# Mutating a minibinder against a bacterial SRPBCC domain-containing protein

The target, a bacterial SRPBCC domain-containing protein: MGNSSSTFEVRVTREFPVPVDSAYAAWTTPELLMQWWGPLGFTCPVANLDVRVGGVSLVAMRAPAQFGGGDMFNTWTYTLVDPPNRLEFEMRFTDANGEAISPADVGIPAGVPDTVPHVVTFASVGEGGSRLSVTEYGYTVEEARDGSQAGLDQCLDKLATLLGDGSTAAVDTRR

The starting minibinder: MAVSEEELEKILKRMEAMLEFFLEQEGFNDWQITAYLRMAIKGVNFSPEQAKKIEESQKKILEELKKEKQ

All structures and binding effects here are computed predictions, not experimental measurements.

## R14Y

Q: Does R14Y hurt or help binding?

A: It hurts badly, by prediction. R14, in the binder's first helix, only grazes target A65, Q66 and G68. With a rigid aromatic ring replacing that flexible, charged side chain, the binder has no reliable modelled placement. Such light contacts don't explain so large a loss. The starting design remains the baseline.

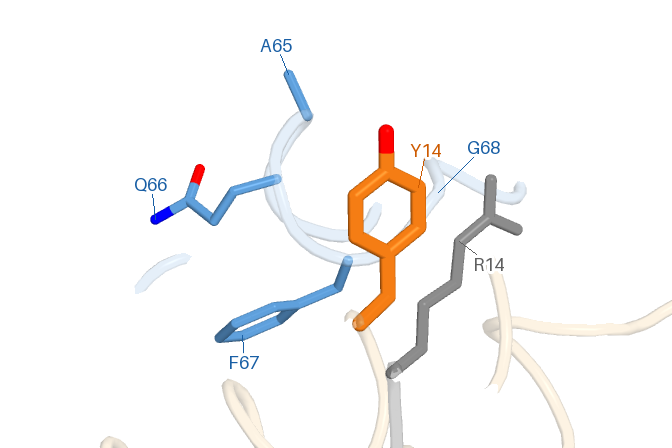
R14Y beside target A65, Q66, F67 and G68, with the old side chain gray, the new one orange and target residues blue. The close-ups each come from a single predicted structure, whose polar contacts are dashed; the text follows the consensus of the predictions, so the two can differ.

## Y36T

Q: Should Y36T go into the affinity-maturation round?

A: No; it is predicted to undermine binding. From the binder's second helix, Y36 rests against target F42 and F67. Threonine keeps only the F67 contact, probably because it is too short to span both rings. Y36 stays.

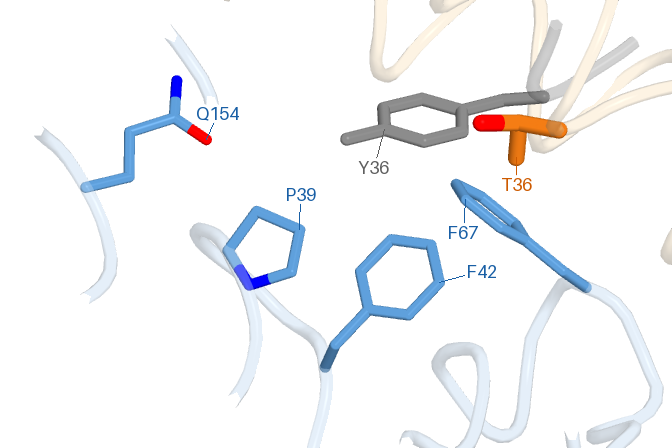
Y36T with target P39, F42, F67 and Q154.

## K42F

Q: Up, down or flat: how does K42F affect binding?

A: Flat, in the prediction. The binder's loop residue K42 hydrogen-bonds to the backbone of target A104 and leans on D105 and V106. Phenylalanine loses the bond but keeps the other contacts, while binder F28 picks up target Q154. The changes may cancel out, and the baseline is unchanged.

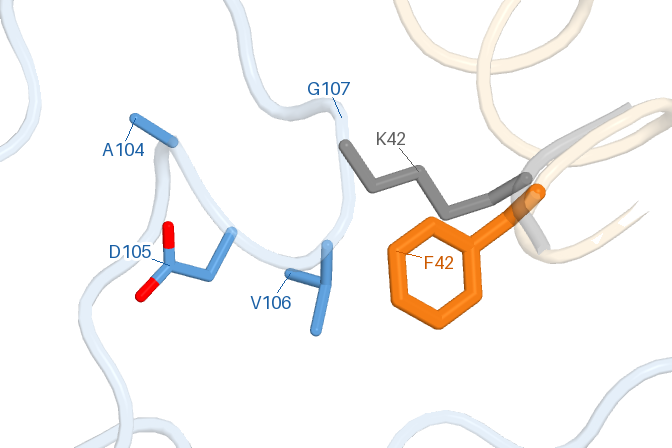
K42F with target A104, D105, V106 and G107.

## N29Q

Q: Does the N29Q variant hold on to the target more tightly?

A: Seemingly not; its predicted grip loosens sharply. N29, in the loop before the binder's second helix, hydrogen-bonds to the backbone of target D146. Glutamine offers the same amide one carbon farther out, yet the complex becomes uncertain. Exact reach may matter here, and N29 stays.

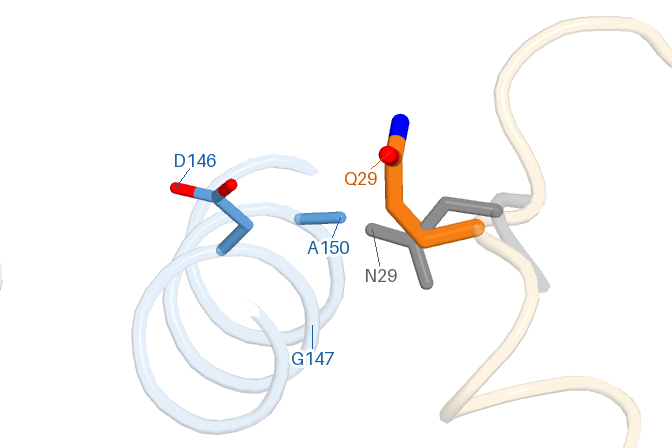
N29Q, overlaid on the earlier design's pose, with target D146, G147 and A150.

## R14T and W31R

Q: What do R14T and W31R together do to affinity?

A: They lower predicted affinity greatly, leaving no convincing bound arrangement. Binder R14 is peripheral, but W31, in the second helix, nestles among target I108, P109, V112, E143, A144 and G147. Putting a charge into that largely nonpolar site is the likelier cause, though the pair cannot be separated. Neither is kept.

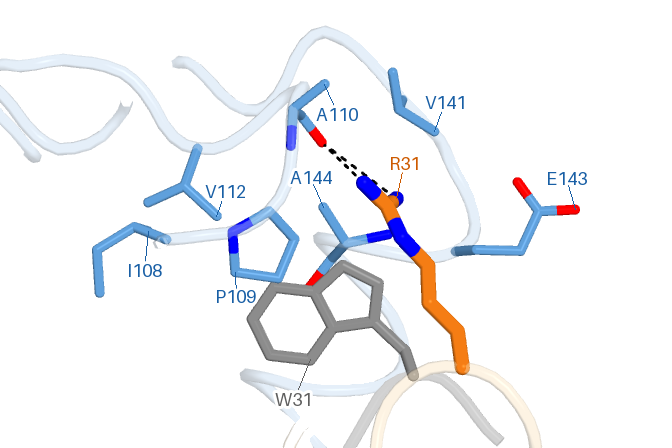
W31R with target I108, P109, A110, V112, V141, E143 and A144.

## F22Q

Q: Does F22Q hurt or help binding?

A: The model says it hurts severely. F22, in the binder's first helix, lies against target F67, and with polar glutamine there the binder finds no dependable position. The ring may matter for that contact, for the binder's own fold, or both. F22 stays.

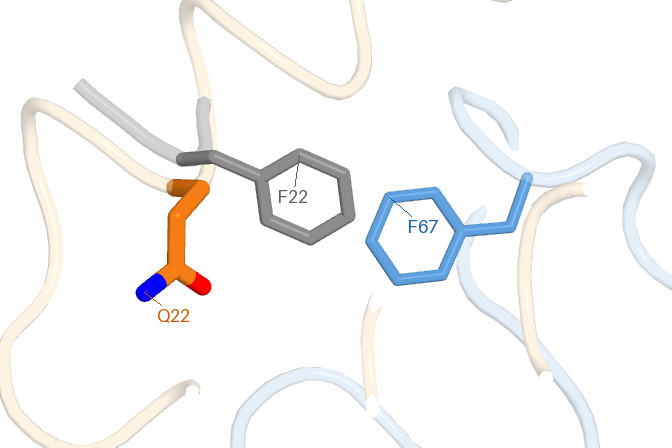
F22Q with target F67.

## M39F

Q: Should M39F go into the affinity-maturation round?

A: Yes; it is predicted to boost binding. M39, in the binder's second helix, touches only target M72. Phenylalanine keeps that contact and adds A63, G70, D71 and V106, although binder K42 slips off target D105. The broad ring appears to fill space that slender methionine leaves open. This variant becomes the baseline.

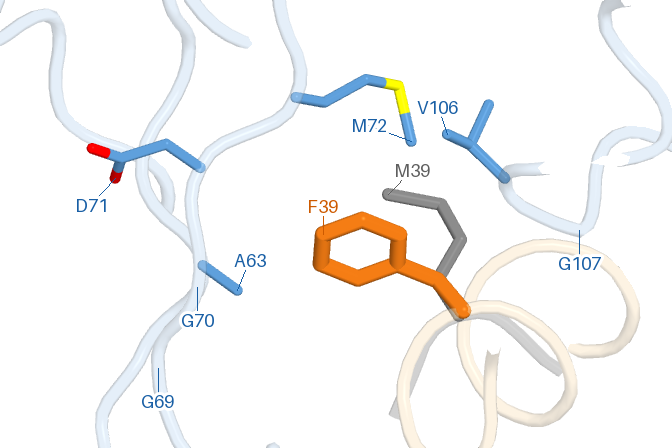
M39F with target A63, G69, G70, D71, M72, V106 and G107.

## R14Y and Q32M

Q: Up, down or flat: how do R14Y and Q32M together affect binding?

A: Up, as modelled. In this baseline, binder R14 touches target F67 and G68, and tyrosine adds Q66. In the second helix, Q32M trades a hydrogen bond to target Q154 for nonpolar contact with G147 and A150, whose small size leaves room for methionine.

The surroundings shift too. Binder A17 gains target Q66 and F67, F21 exchanges Q66 for L40, F22 leaves F67, and G27 loses its backbone bond to Q154. R14Y alone fared badly in the starting design, so its effect seems to depend on context, perhaps on M32 or F39. Neither mutation can take sole credit, and both join the baseline.

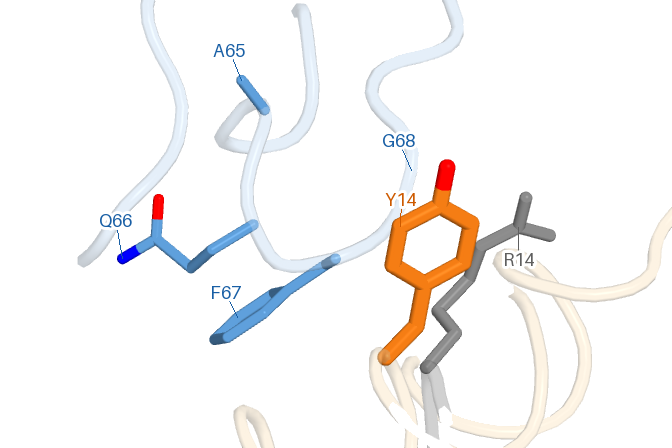
R14Y with target A65, Q66, F67 and G68.

## F21L and W31L

Q: Does the F21L/W31L variant hold on more tightly?

A: Seemingly not; the computed grip is far weaker, with no trustworthy placement. Binder F21, in the first helix, contacts target L40 and F67. W31 fills its site and now also hydrogen-bonds to the backbone of target A110. Leucine is hydrophobic but smaller than either, and its side chain cannot hydrogen-bond. Either loss could be responsible, and both aromatics stay.

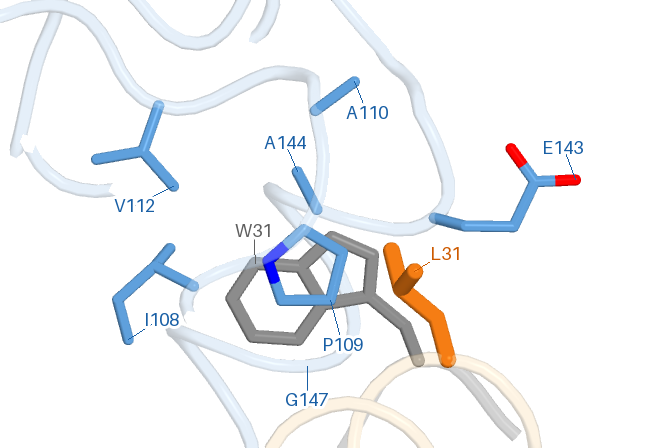
W31L, overlaid on the earlier design's pose, with target I108, P109, A110, V112, E143, A144 and G147.

## Y36R

Q: What does Y36R do to affinity?

A: It lowers predicted affinity steeply. Binder Y36 now hydrogen-bonds to the backbone of target L40 as well as touching F42 and F67. With arginine, the binding geometry is unresolved. Together with Y36T, this suggests that the site prefers an aromatic ring to either a short polar group or a long charged one. Y36 stays.

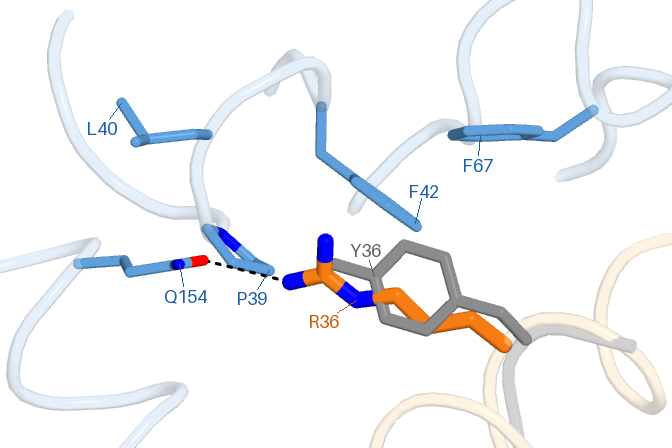
Y36R with target P39, L40, F42, F67 and Q154.

## R38N and K66R

Q: Do R38N and K66R together hurt or help binding?

A: They help, according to the prediction. R38, in the binder's second helix, rests on target G107. Asparagine keeps that contact and adds a hydrogen bond to the G107 backbone, a natural fit between a short amide and an exposed glycine. Binder position 66, in the third helix, has no lasting target contact with either side chain. R38N is the more plausible contributor, but it is not tested alone. Both enter the baseline.

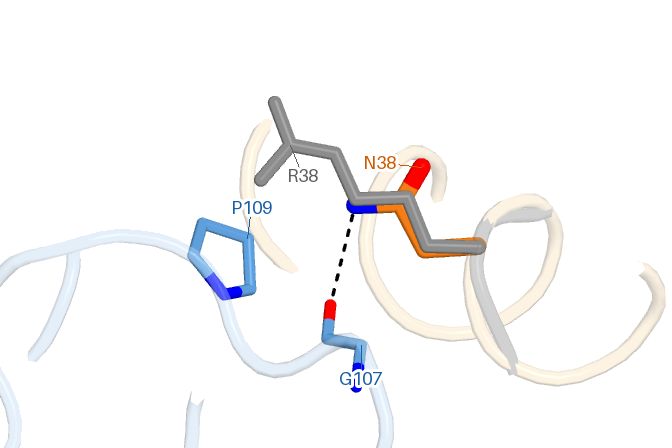
R38N with target G107 and P109.

## A35G and F39L

Q: Should A35G and F39L go into the affinity-maturation round?

A: No; they are expected to undermine binding heavily. In the binder's second helix, A35 sits against target P109, whereas glycine only brushes G107 and P109 and may loosen the helix. F39 now reaches target F42, A63, G70, D71, M72 and V106, of which leucine retains just F42. Binder Y36 also loses its bond to target L40. Both mutations remove side-chain bulk, probably leaving gaps.

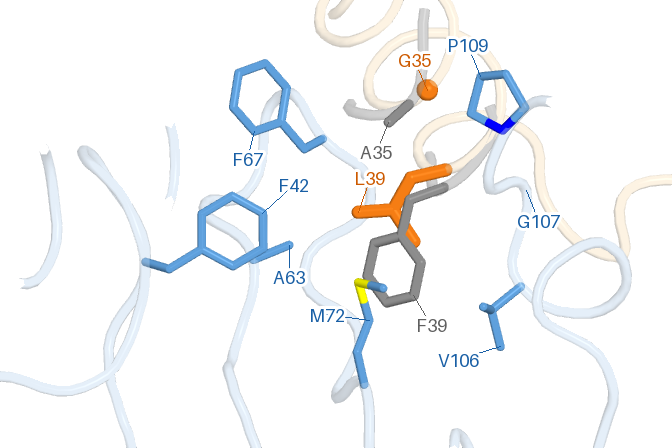
F39L and A35G with target F42, A63, F67, M72, V106, G107 and P109.

## N29F and A35K

Q: Up, down or flat: how do N29F and A35K together affect binding?

A: Far down, in the model, with no credible docked arrangement. Binder N29 now touches target E143 and hydrogen-bonds to its backbone, a bond phenylalanine's ring cannot make. Lysine puts a long, charged chain where binder A35 meets target P109. Crowding at either position could be to blame, and neither mutation is kept.

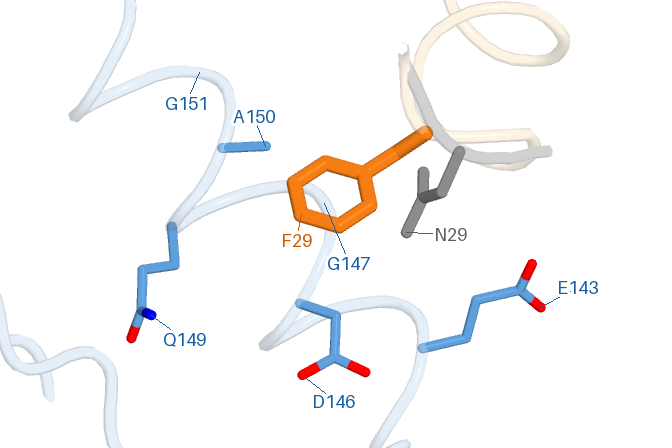
N29F, overlaid on the earlier design's pose, with target E143, D146, G147, Q149, A150 and G151.

## D30M and F39R

Q: Does the D30M/F39R variant hold on more tightly?

A: Seemingly not; its predicted grip weakens drastically and its placement is uncertain. D30, in the binder's second helix, lies near the like charge of target E143, so methionine could remove a repulsion. But F39R puts a charge where the ring meets target F42, M72 and V106, which may swamp any benefit. D30M's own effect remains unknown, and the baseline stands.

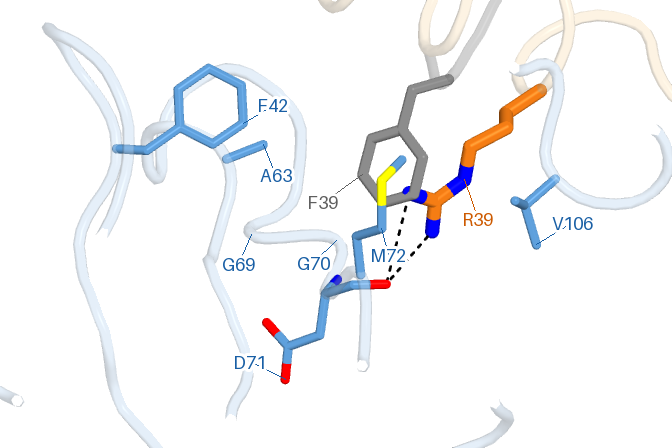
F39R with target F42, A63, G69, G70, D71, M72 and V106.

## N45P

Q: What does N45P do to affinity?

A: It lowers computed affinity a great deal. Neither asparagine nor proline at this binder loop position makes steady contact with the target, although binder F39 loses target F42. Proline restricts the backbone and might shift the neighboring helix, but the contacts alone don't account for the drop. N45 stays.

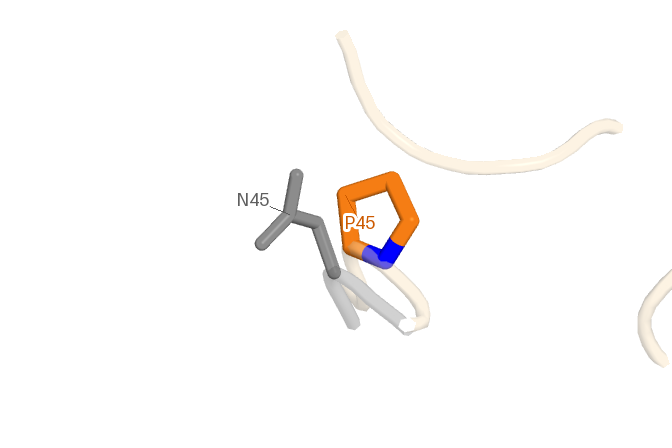
N45P, with no target residue close enough to be drawn.

## E26D and F28L

Q: Do E26D and F28L together hurt or help binding?

A: They are predicted to hurt greatly. Both lie in the loop between the binder's first two helices, where position 26 has no steady target contact before or after. F28 rests against target L40, while leucine merely skims Q154. Binder Q25 gains a hydrogen bond to Q154, but A17 loses target Q66, Y36 its bond to L40, and F39 its contact with F42. These scattered losses suggest that the loop helps seat the whole binder. Neither mutation is kept.

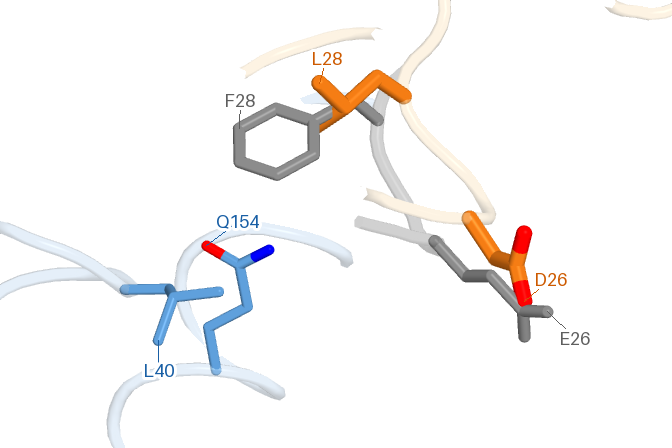
F28L and E26D with target L40 and Q154.

## A35S and F39M

Q: Should A35S and F39M go into the affinity-maturation round?

A: No; the prediction is weaker binding. Serine at binder position 35 swaps alanine's contact with target P109 for glancing ones with G107, I108 and P109. Restoring methionine at 39 keeps target F42 and M72 but gives up A63, G70, D71 and V106. That fits the earlier gain from M39F, though serine may share the cost. The baseline stands.

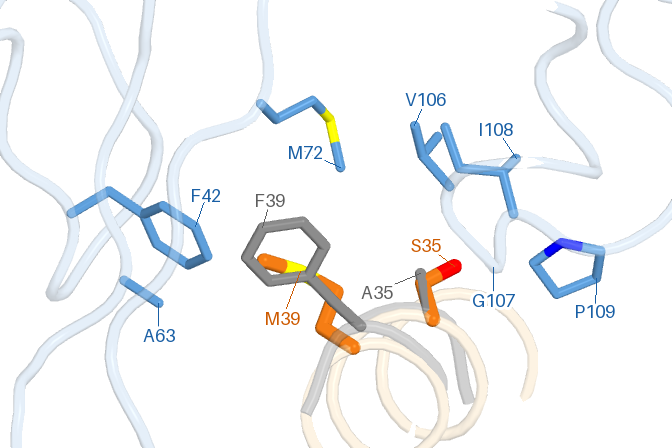
F39M and A35S with target F42, A63, M72, V106, G107, I108 and P109.

## The resulting design

The best design carries R14Y, Q32M, R38N, M39F and K66R. It is predicted to bind far better than the starting design, with a confidently modelled interface.

Its sequence: MAVSEEELEKILKYMEAMLEFFLEQEGFNDWMITAYLNFAIKGVNFSPEQAKKIEESQKKILEELRKEKQ

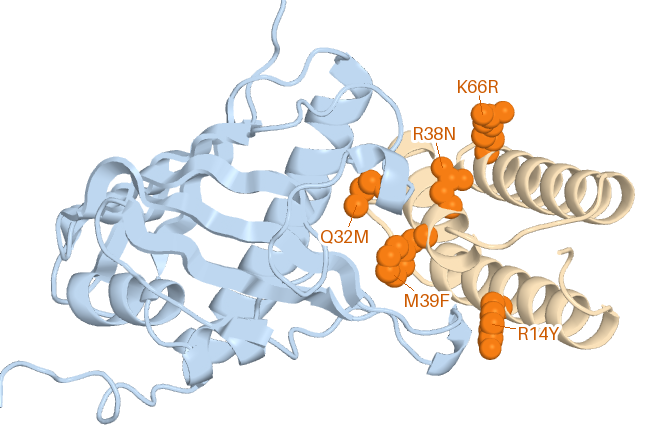
The final complex, with the target pale blue, the binder pale orange and side chains that differ from the start as orange spheres.

## What this target wants from a binder

The predictions favor large aromatics along the binder's second helix: W31 in the site around target I108, P109 and V112, Y36 against F42 and F67, and F39 reaching from A63 to V106. The evidence is most direct at 36 and 39, since W31 changes only in pairs. Binder Y14, A17, M18 and F21 gather around target F67, while F21, Q25 and F28 cover L40. F22 also seems worth keeping, even without its original contact.

Around these, the models favor asparagines at binder 29 and 38 for bonding to the target's backbone, and alanine at 35 against P109. M32 suits the surface at target G147 and A150, though its benefit, like those of Y14 and N38, appears only in combination. Binder position 42 tolerates lysine or phenylalanine.

The predictions argue against shrinking the interface aromatics or giving those positions a charge, lengthening N29, and putting proline at 45. They also favor rechecking a mutation once its surroundings change, as R14Y shows.